Substitutions in a nanobody designed against an Immunity MXAN-0049 protein

The target was the Immunity MXAN-0049 protein domain-containing protein from Archangiaceae, possibly one domain of it.

Target sequence: MDIEGQPDQYLVLVATRLIRCIDEQASEVSFWTPEHGVPSKVGQYMGVDRLRIDKTKAGNAQVFRLEGWSSTLVVSEEIKNALERMNATGTWFEEV

Starting nanobody, numbered sequentially along the chain: QVQLVESGGGLVQPRGSLRLSCAASGFTESLSYMSWYRQAPGKEREMVSTIRLRYGNTNYSDSVKGRFTISRDNAKNTVYLHMNSLKPEDTAVYYCNAFRGKLFPWGQGTQVTVSS

Here is the predicted structure of the unmutated complex.
């Protein structure tokens, strides 16, 4: 039985750009405060939900991470469509 | 509003395993994510792991990657921290927390002690 759906090779996707572009008014954001008891984090993002970005700050970047919230990978619609055409698994997309 | 009850801590030998539980009750359907933090004596509280409840995706601090796993039980609004290959430096009070627009108050935590 052939193993269908296996790629011929694996590649590393490297998001080398770190862009400060969270739209803090349109997103649901909160910041660490002194009352939270972690002084080294005060002023940093504590949580981000309903993420929206300021696209003018992202420019024409195709793949990048968010400065201050780098666990999130942001891709252009072109890259999203390419991943979907490849039937990539393990990906979820939310428009930002 | 949202209550978090942590359990499962204890004394364990090095390279041992332990499972922590955090049960969420109250108005839980709107939570964005739940996290585990820990605080060792004399140190700041640090993030250990986070799970995004909407998508189930997870994140880990570098110090626990490959050893700890966060998971959830949707039926009980419970998250777990499965700790394997435990080391003395994992000794800490472990706190569960939840986020929806704000970070909810810390609970009492559960003590994990890894003997040497």
């Amino acid at each position: 039985m052939d193993i269908e759906g296996q790629p011929d090779q694996y590649l590393v996707l490297v998001a080398t750009r770190l862009i400060r572009c969270i739209d803090e008014q349109a997103s649901e954001v909160s910041f660490w405060t002194p009352e939270h008891g972690v002084p080294s984090k005060v002023g940093q993002y504590m949580g981000v939900d309903r993420l929206r970005i300021d696209k003018t700050k992202a420019g024409n970047a195709q793949v990048f991470r968010l400065e201050g919230w780098s666990s999130t990978l942001v891709v252009s619609e072109e890259i999203k469509n390419a991943l979907e055409r490849m039937n990539a698994t393990g990906t979820w997309f939310e428009e930002v | 509003q949202v209550q978090l009850v942590e359990s499962g801590g204890g004394l364990v030998q090095p390279r041992g395993s332990l499972r922590l539980s955090c049960a969420a009750s109250g108005f839980t359907e709107s939570l964005s994510y739940m996290s585990w933090y820990r605080q060792a004596p004399g140190k700041e509280r640090e993030m250990v792991s986070t799970i995004r409840l909407r998508y189930g995706n997870t994140n880990y601090s570098d110090s626990v990657k490959g050893r700890f796993t966060i998971s959830r039980d949707n039926a009980k609004n419970t998250v777990y921290l499965h700790m394997n290959s435990l080391k003395p430096e994992d000794t800490a009070v472990y706190y569960c927390n939840a986020f929806r627009g704000k970070l909810f108050p810390w609970g009492q935590g559960t003590q994990v002690t890894v003997s040497s």

All structures and binding effects described here were computed, not measured.

1. The first variant was Y55G/T58E, with the starting design as the reference. Binder Y55, in CDR2, lay against target W92 and E94 and hydrogen-bonded to E94, while binder T58 had no consistent contact. The reference was predicted to remain by far the better binder. The variant could not be placed reliably on the target. Glycine may have removed useful surface beside W92, but the new charge at position 58 could also have been responsible.

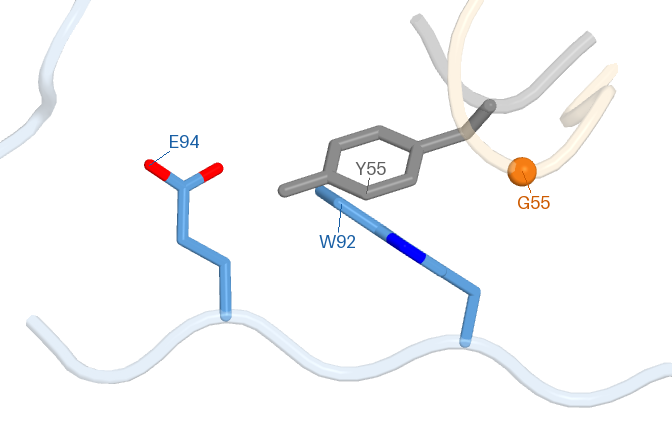
Y55G beside target W92 and E94, with the old side chain in gray, the new residue in orange and the target's residues in blue. Each close-up shows one of several predicted models, with close polar atoms joined by dashes; the text follows the consensus of the predictions, so the two can differ.

2. Y33S/G101A altered CDR1 and CDR3 together. Binder Y33 hydrogen-bonded to the backbone of target M46, and binder G101 grazed target E28 and S30. Predicted binding moved sharply downward, and no dependable complex emerged. Serine keeps a hydroxyl but has much less reach than tyrosine, and alanine adds a methyl where there was no side chain. Either could have mattered.

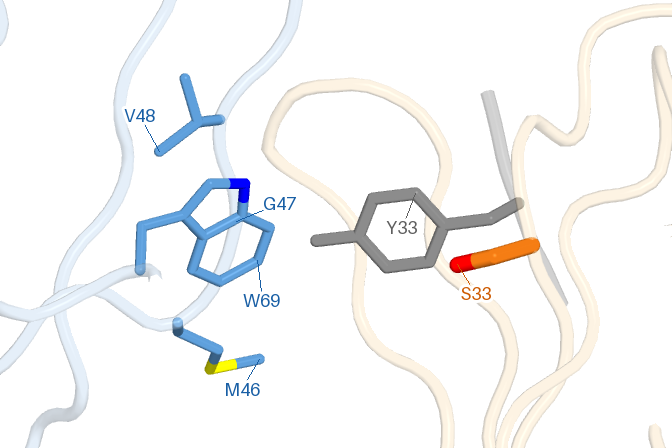
Y33S with target M46, G47, V48 and W69.

3. In L31F/F99Y, the CDR1 substitution replaced a leucine with no lasting target contact, and the CDR3 substitution replaced a phenylalanine resting on target S30 and G47. The pair was predicted to strengthen binding and became the reference. Binder F31 still made no regular contact, whereas Y99 hydrogen-bonded to target S30 and lay over M46 and G47. Binder Y37 also gained target V38 and K41, and binder R52 gained target W69. An aromatic ring with a polar tip seemed to suit the exposed strands, although this variant alone could not divide the credit.

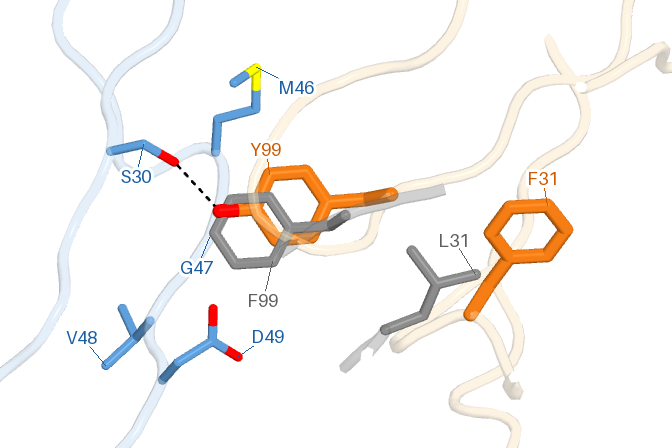
L31F/F99Y with target S30, M46, G47, V48 and D49.

4. R52N shortened a CDR2 arginine that, in the reference, leaned on target W69 and hydrogen-bonded to target S71. The prediction was a large regression, with no credible binding arrangement. Asparagine can form hydrogen bonds, but it probably could not reach far enough. It also lacks the flat, charged end that lets arginine lie against a tryptophan ring.

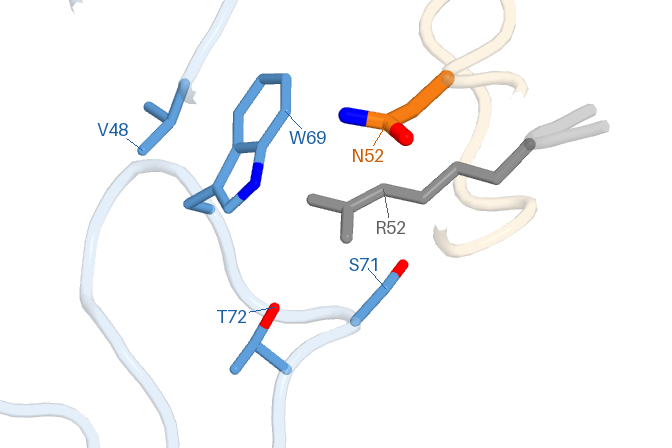
R52N with target V48, W69, S71 and T72.

5. L103F put a ring in place of a CDR3 leucine that nestled among target W32, H36 and M46. Against the reference, modelled binding was worse. The binder shifted, and F103 kept no stable contact. Binder F104 reached target M46 and binder R52 formed a salt bridge with target E94, but binder Y33 lost its bond to the M46 backbone. The rigid ring probably had the wrong shape for this patch, despite being hydrophobic.

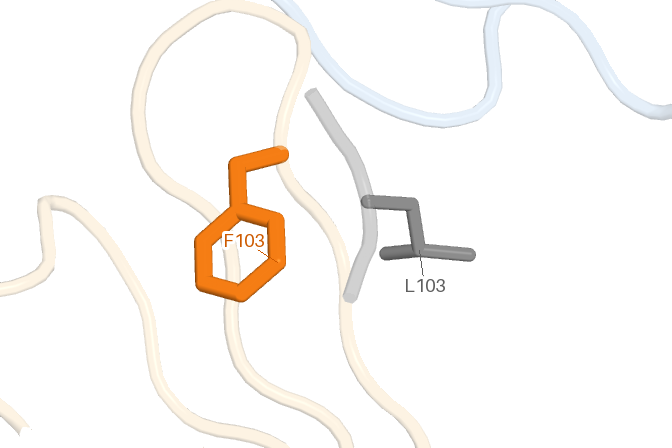
L103F, with the old binder laid onto the new pose and no target residue close enough to be drawn.

6. R52L exchanged the binder arginine that met target W69 and S71 for a hydrophobic side chain. Predicted engagement of the target waned drastically, leaving no trustworthy pose. Neither a shorter polar residue nor a shorter greasy one had substituted for arginine, which suggested a need for its combination of length, charge and hydrogen bonding.

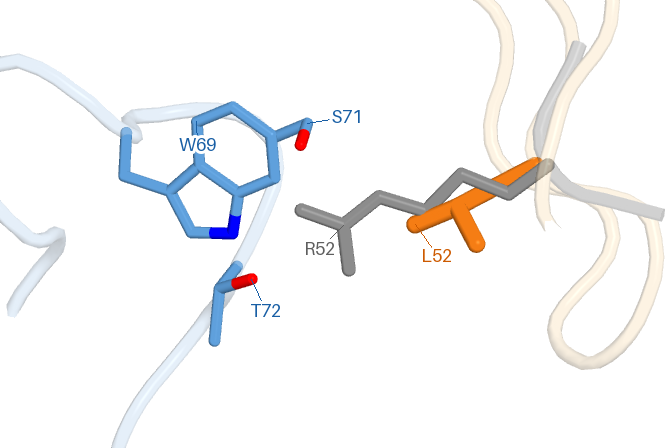
R52L laid onto the earlier design's pose, with target W69, S71 and T72.

7. Y33M/L103S replaced both the binder tyrosine bonded to the target M46 backbone and the binder leucine touching target W32, H36 and M46. The reference was expected to bind far better than this variant, whose position on the target was unresolved. Methionine cannot donate tyrosine's hydrogen bond, and serine offers little hydrophobic surface. Both losses were plausible causes, and they could not be separated.

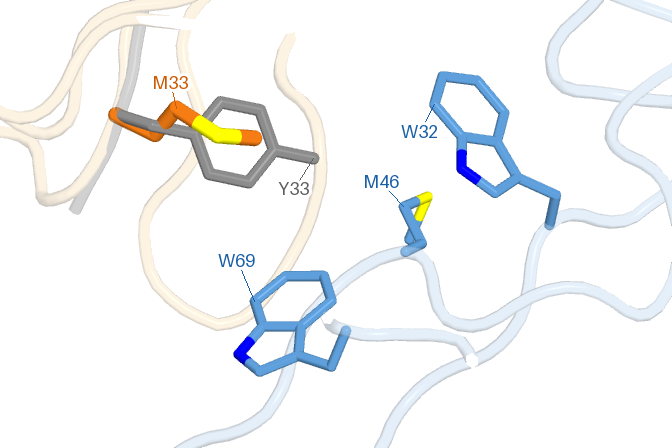
Y33M laid onto the earlier design's pose, with target W32, M46 and W69.

8. S32N enlarged a CDR1 serine that made only light contact with target D49 in the reference. The direction of predicted binding was steeply downward, and no reliable complex was found. So faint a contact did not explain so large an effect. There may have been little room beside D49, or serine may have helped shape the loop.

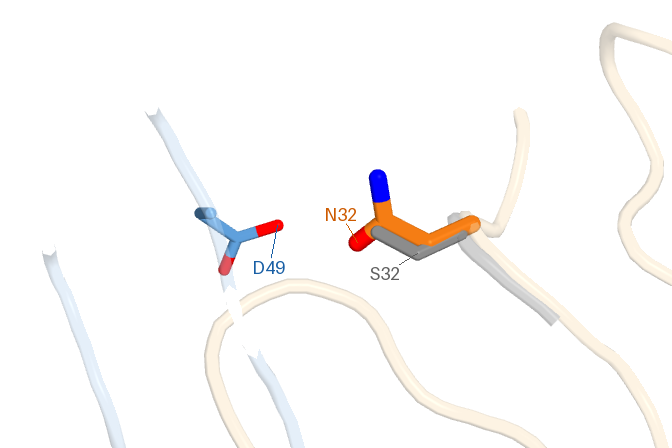
S32N laid onto the earlier design's pose, with target D49.

9. G101T added a branched side chain to the CDR3 glycine, which in this reference just brushed target D49. The substitution was predicted to weaken binding. Binder T101 did hydrogen-bond to target E28 and D49, and binder F104 gained target W32 and H36. However, binder L103 lost W32, and binder Y37 lost target V38 and K41. Threonine probably rearranged the loop, showing how new hydrogen bonds can come at a greater cost in packing elsewhere.

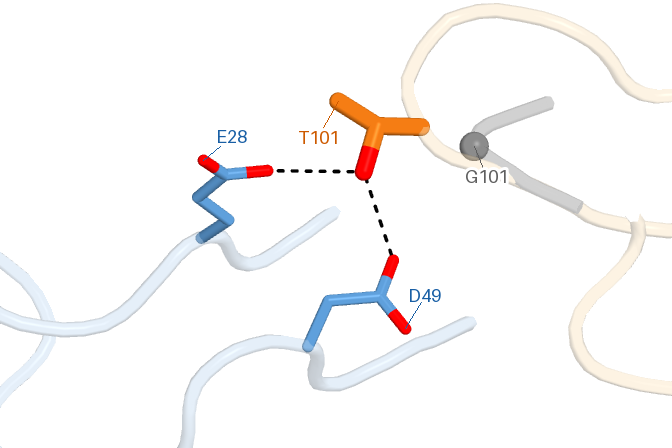
G101T with target E28 and D49.

10. Y33G removed the binder side chain that hydrogen-bonded to the backbone of target M46. This was a major regression in predicted binding, and the variant had no well-defined place on the target. With nothing else altered, the loss belonged to position 33. The cause could have been the missing tyrosine or the extra backbone flexibility of glycine.

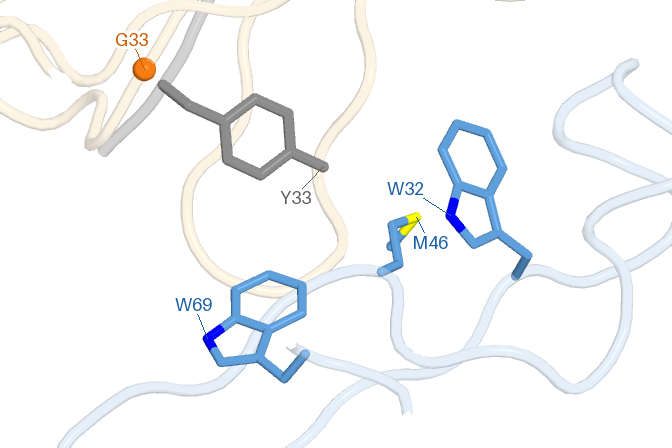
Y33G laid onto the earlier design's pose, with target W32, M46 and W69.

11. Y33A trimmed the same binder tyrosine, the partner of the target M46 backbone, to a methyl group. Its computed binding was far worse than that of the reference, again without a convincing pose. Alanine restrains the backbone more than glycine does, so flexibility alone was an unlikely explanation. The ring, its hydroxyl or both appeared to be needed.

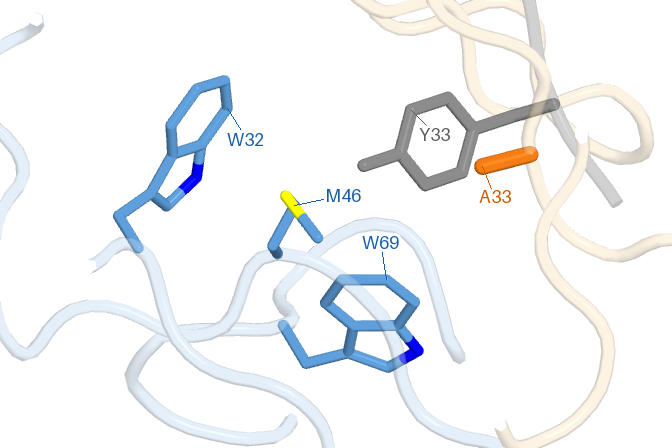
Y33A with target W32, M46 and W69.

12. Y55N placed a small amide at the CDR2 position where tyrosine rested against target W92. Predicted engagement persisted about unchanged, and the reference was retained. Binder N55 still touched W92. Binder Y33 moved its hydrogen bond from the backbone of target M46 to that of V48 and met target W69, which binder R52 gave up. Position 55 apparently did not need a ring, provided that some side chain remained against W92, though the glycine in variant 1 had never been tested alone.

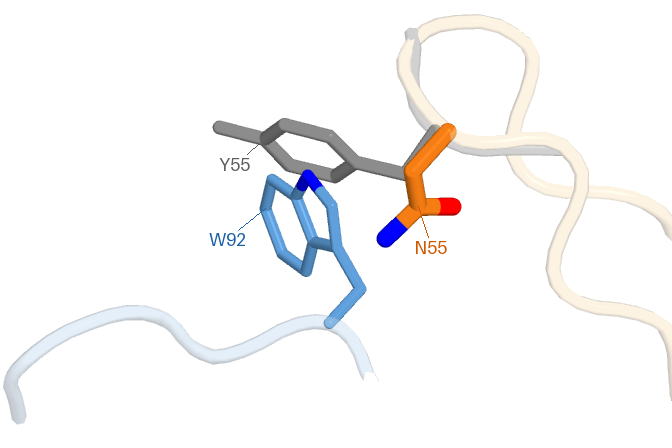
Y55N with target W92, the old binder laid onto the new pose.

13. Y99F restored the original CDR3 residue while keeping binder F31. The tyrosine had hydrogen-bonded to target S30 and covered M46 and G47. The reference was predicted to stay the better binder. In a shifted pose, F99 touched target S30, G47, V48 and D49 without the hydrogen bond, and binder R100 came near target R50, a like charge. The contacts that binder Y37 and R52 had gained in variant 3 disappeared. This isolated a benefit of the hydroxyl, which probably helped hold the binder in register.

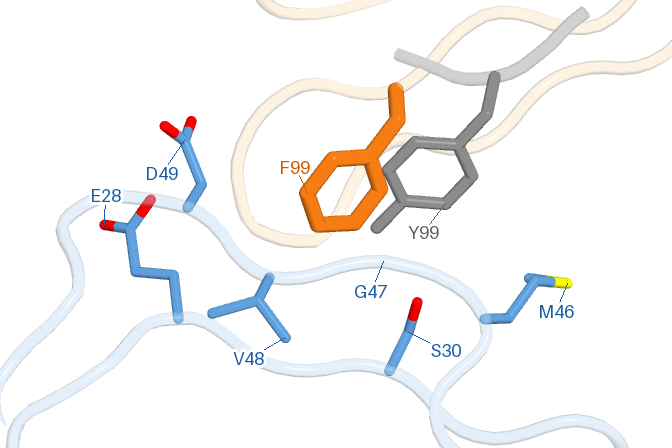
Y99F with target E28, S30, M46, G47, V48 and D49.

14. L103M swapped the branched binder leucine at target W32, H36 and M46 for an unbranched side chain. Predicted binding moved upward, and this variant became the reference. M103 kept the same partners, and the backbone of binder G101 gained a hydrogen bond to target S30. Flexible methionine, whose sulfur sits well against aromatic rings, probably adapted to the patch better than leucine or phenylalanine and let the loop settle.

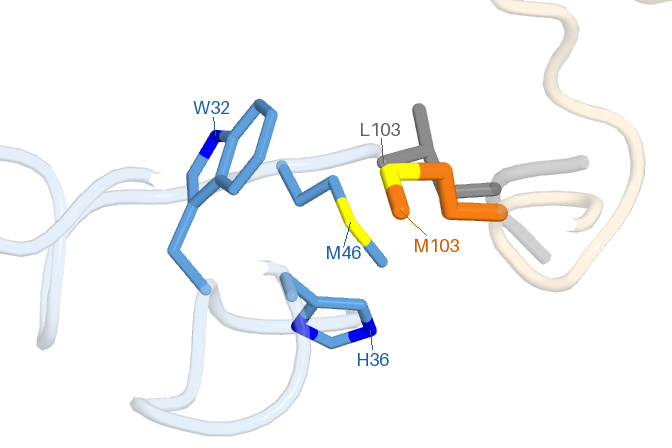
L103M with target W32, H36 and M46.

15. G101I introduced a bulky hydrophobic side chain at the binder glycine whose backbone now bonded to target S30. It was predicted to weaken binding severely, and no pose could be assigned with confidence. Like threonine, isoleucine branches close to the backbone and may have distorted the loop. It also offers no polar group to the nearby acidic target residues E28 and D49, which may explain its larger penalty.

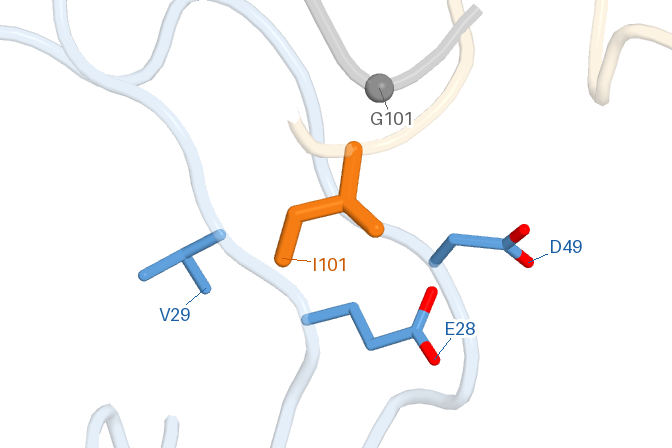
G101I with target E28, V29 and D49.

16. Y99W enlarged the binder ring that, in this reference, covered target S30, M46 and G47 and hydrogen-bonded to S30 and D49. The prediction was an improvement, so the substitution was carried forward. W99 spread across target E28 to S30 and M46 to D49 while still bonding to S30. Binder R52 traded its bonds to target S71 and T72 for a salt bridge with D49. Binder Y33 switched from the backbone of target M46 to that of V48 and met W69. Tryptophan likely succeeded by covering more of the strands while retaining a hydrogen-bond donor, which phenylalanine lacks.

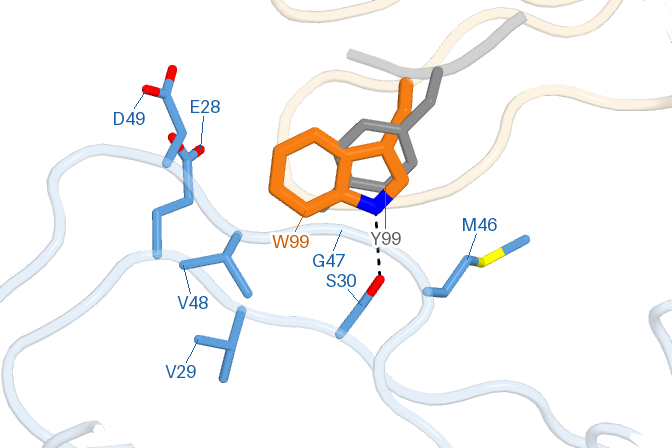
Y99W with target E28, V29, S30, M46, G47, V48 and D49.

17. R100M/G101K altered neighboring CDR3 residues. Binder R100 skimmed target E28, and binder G101 lightly touched target E28, V29 and S30. Against the reference, modelled binding was far worse. M100 had no persistent contact, and K101 only grazed E28 despite their opposite charges. Binder F104 gained target M46, but binder M103 lost H36 and M46, and binder W106 lost its bond to the target H36 backbone. The loop had probably been displaced, although neither substitution could be blamed alone.

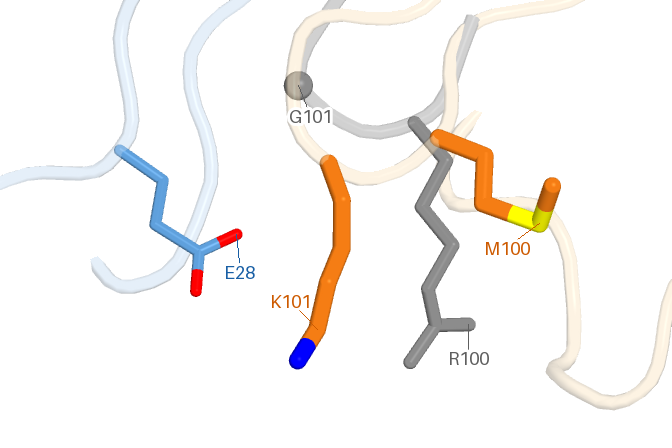
R100M/G101K with target E28.

The best design overall was variant 16, which carried L31F/F99W/L103M relative to the start. It was predicted to bind far better than the starting nanobody, with moderate confidence in the modelled interface.

Final sequence: QVQLVESGGGLVQPRGSLRLSCAASGFTESFSYMSWYRQAPGKEREMVSTIRLRYGNTNYSDSVKGRFTISRDNAKNTVYLHMNSLKPEDTAVYYCNAWRGKMFPWGQGTQVTVSS

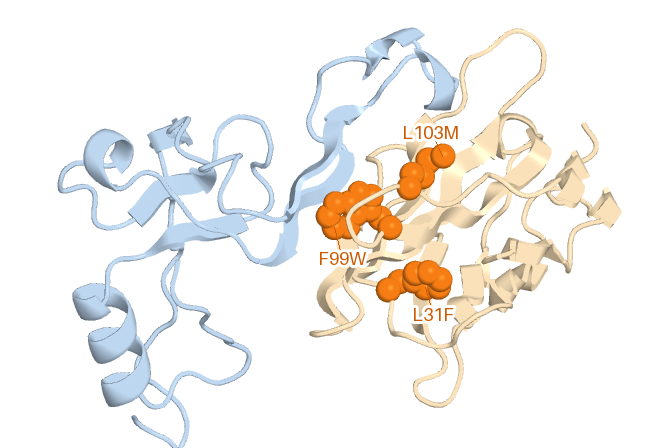
The whole final complex, with the target in pale blue, the binder in pale orange and the side chains that differ from the start as orange spheres.

The predictions favored a large aromatic with a hydrogen-bond donor at binder position 99, lying across target E28 to S30 and M46 to D49. Tryptophan led, followed by tyrosine and then phenylalanine. At binder position 103, they favored flexible, hydrophobic methionine against target W32, H36 and M46. The contribution of binder F31 remained unknown.

They also favored keeping binder S32 beside target D49, binder Y33 at the target V48 backbone and W69, and binder R52, which ended in salt bridges with target D49 and E94. Binder position 55 accepted tyrosine or asparagine against target W92. Other contacts in the final model were never tested by substitution: binder Y37 and W106 against target W32, binder E44 along target V38 to S40, and binder R54 with target E94.

The changes to avoid, by these predictions, were shrinking binder Y33 or R52, enlarging S32 to asparagine, placing a rigid ring at position 103, and giving G101 a side chain. Every variant that replaced that glycine fared worse, even the one that made new hydrogen bonds to the target.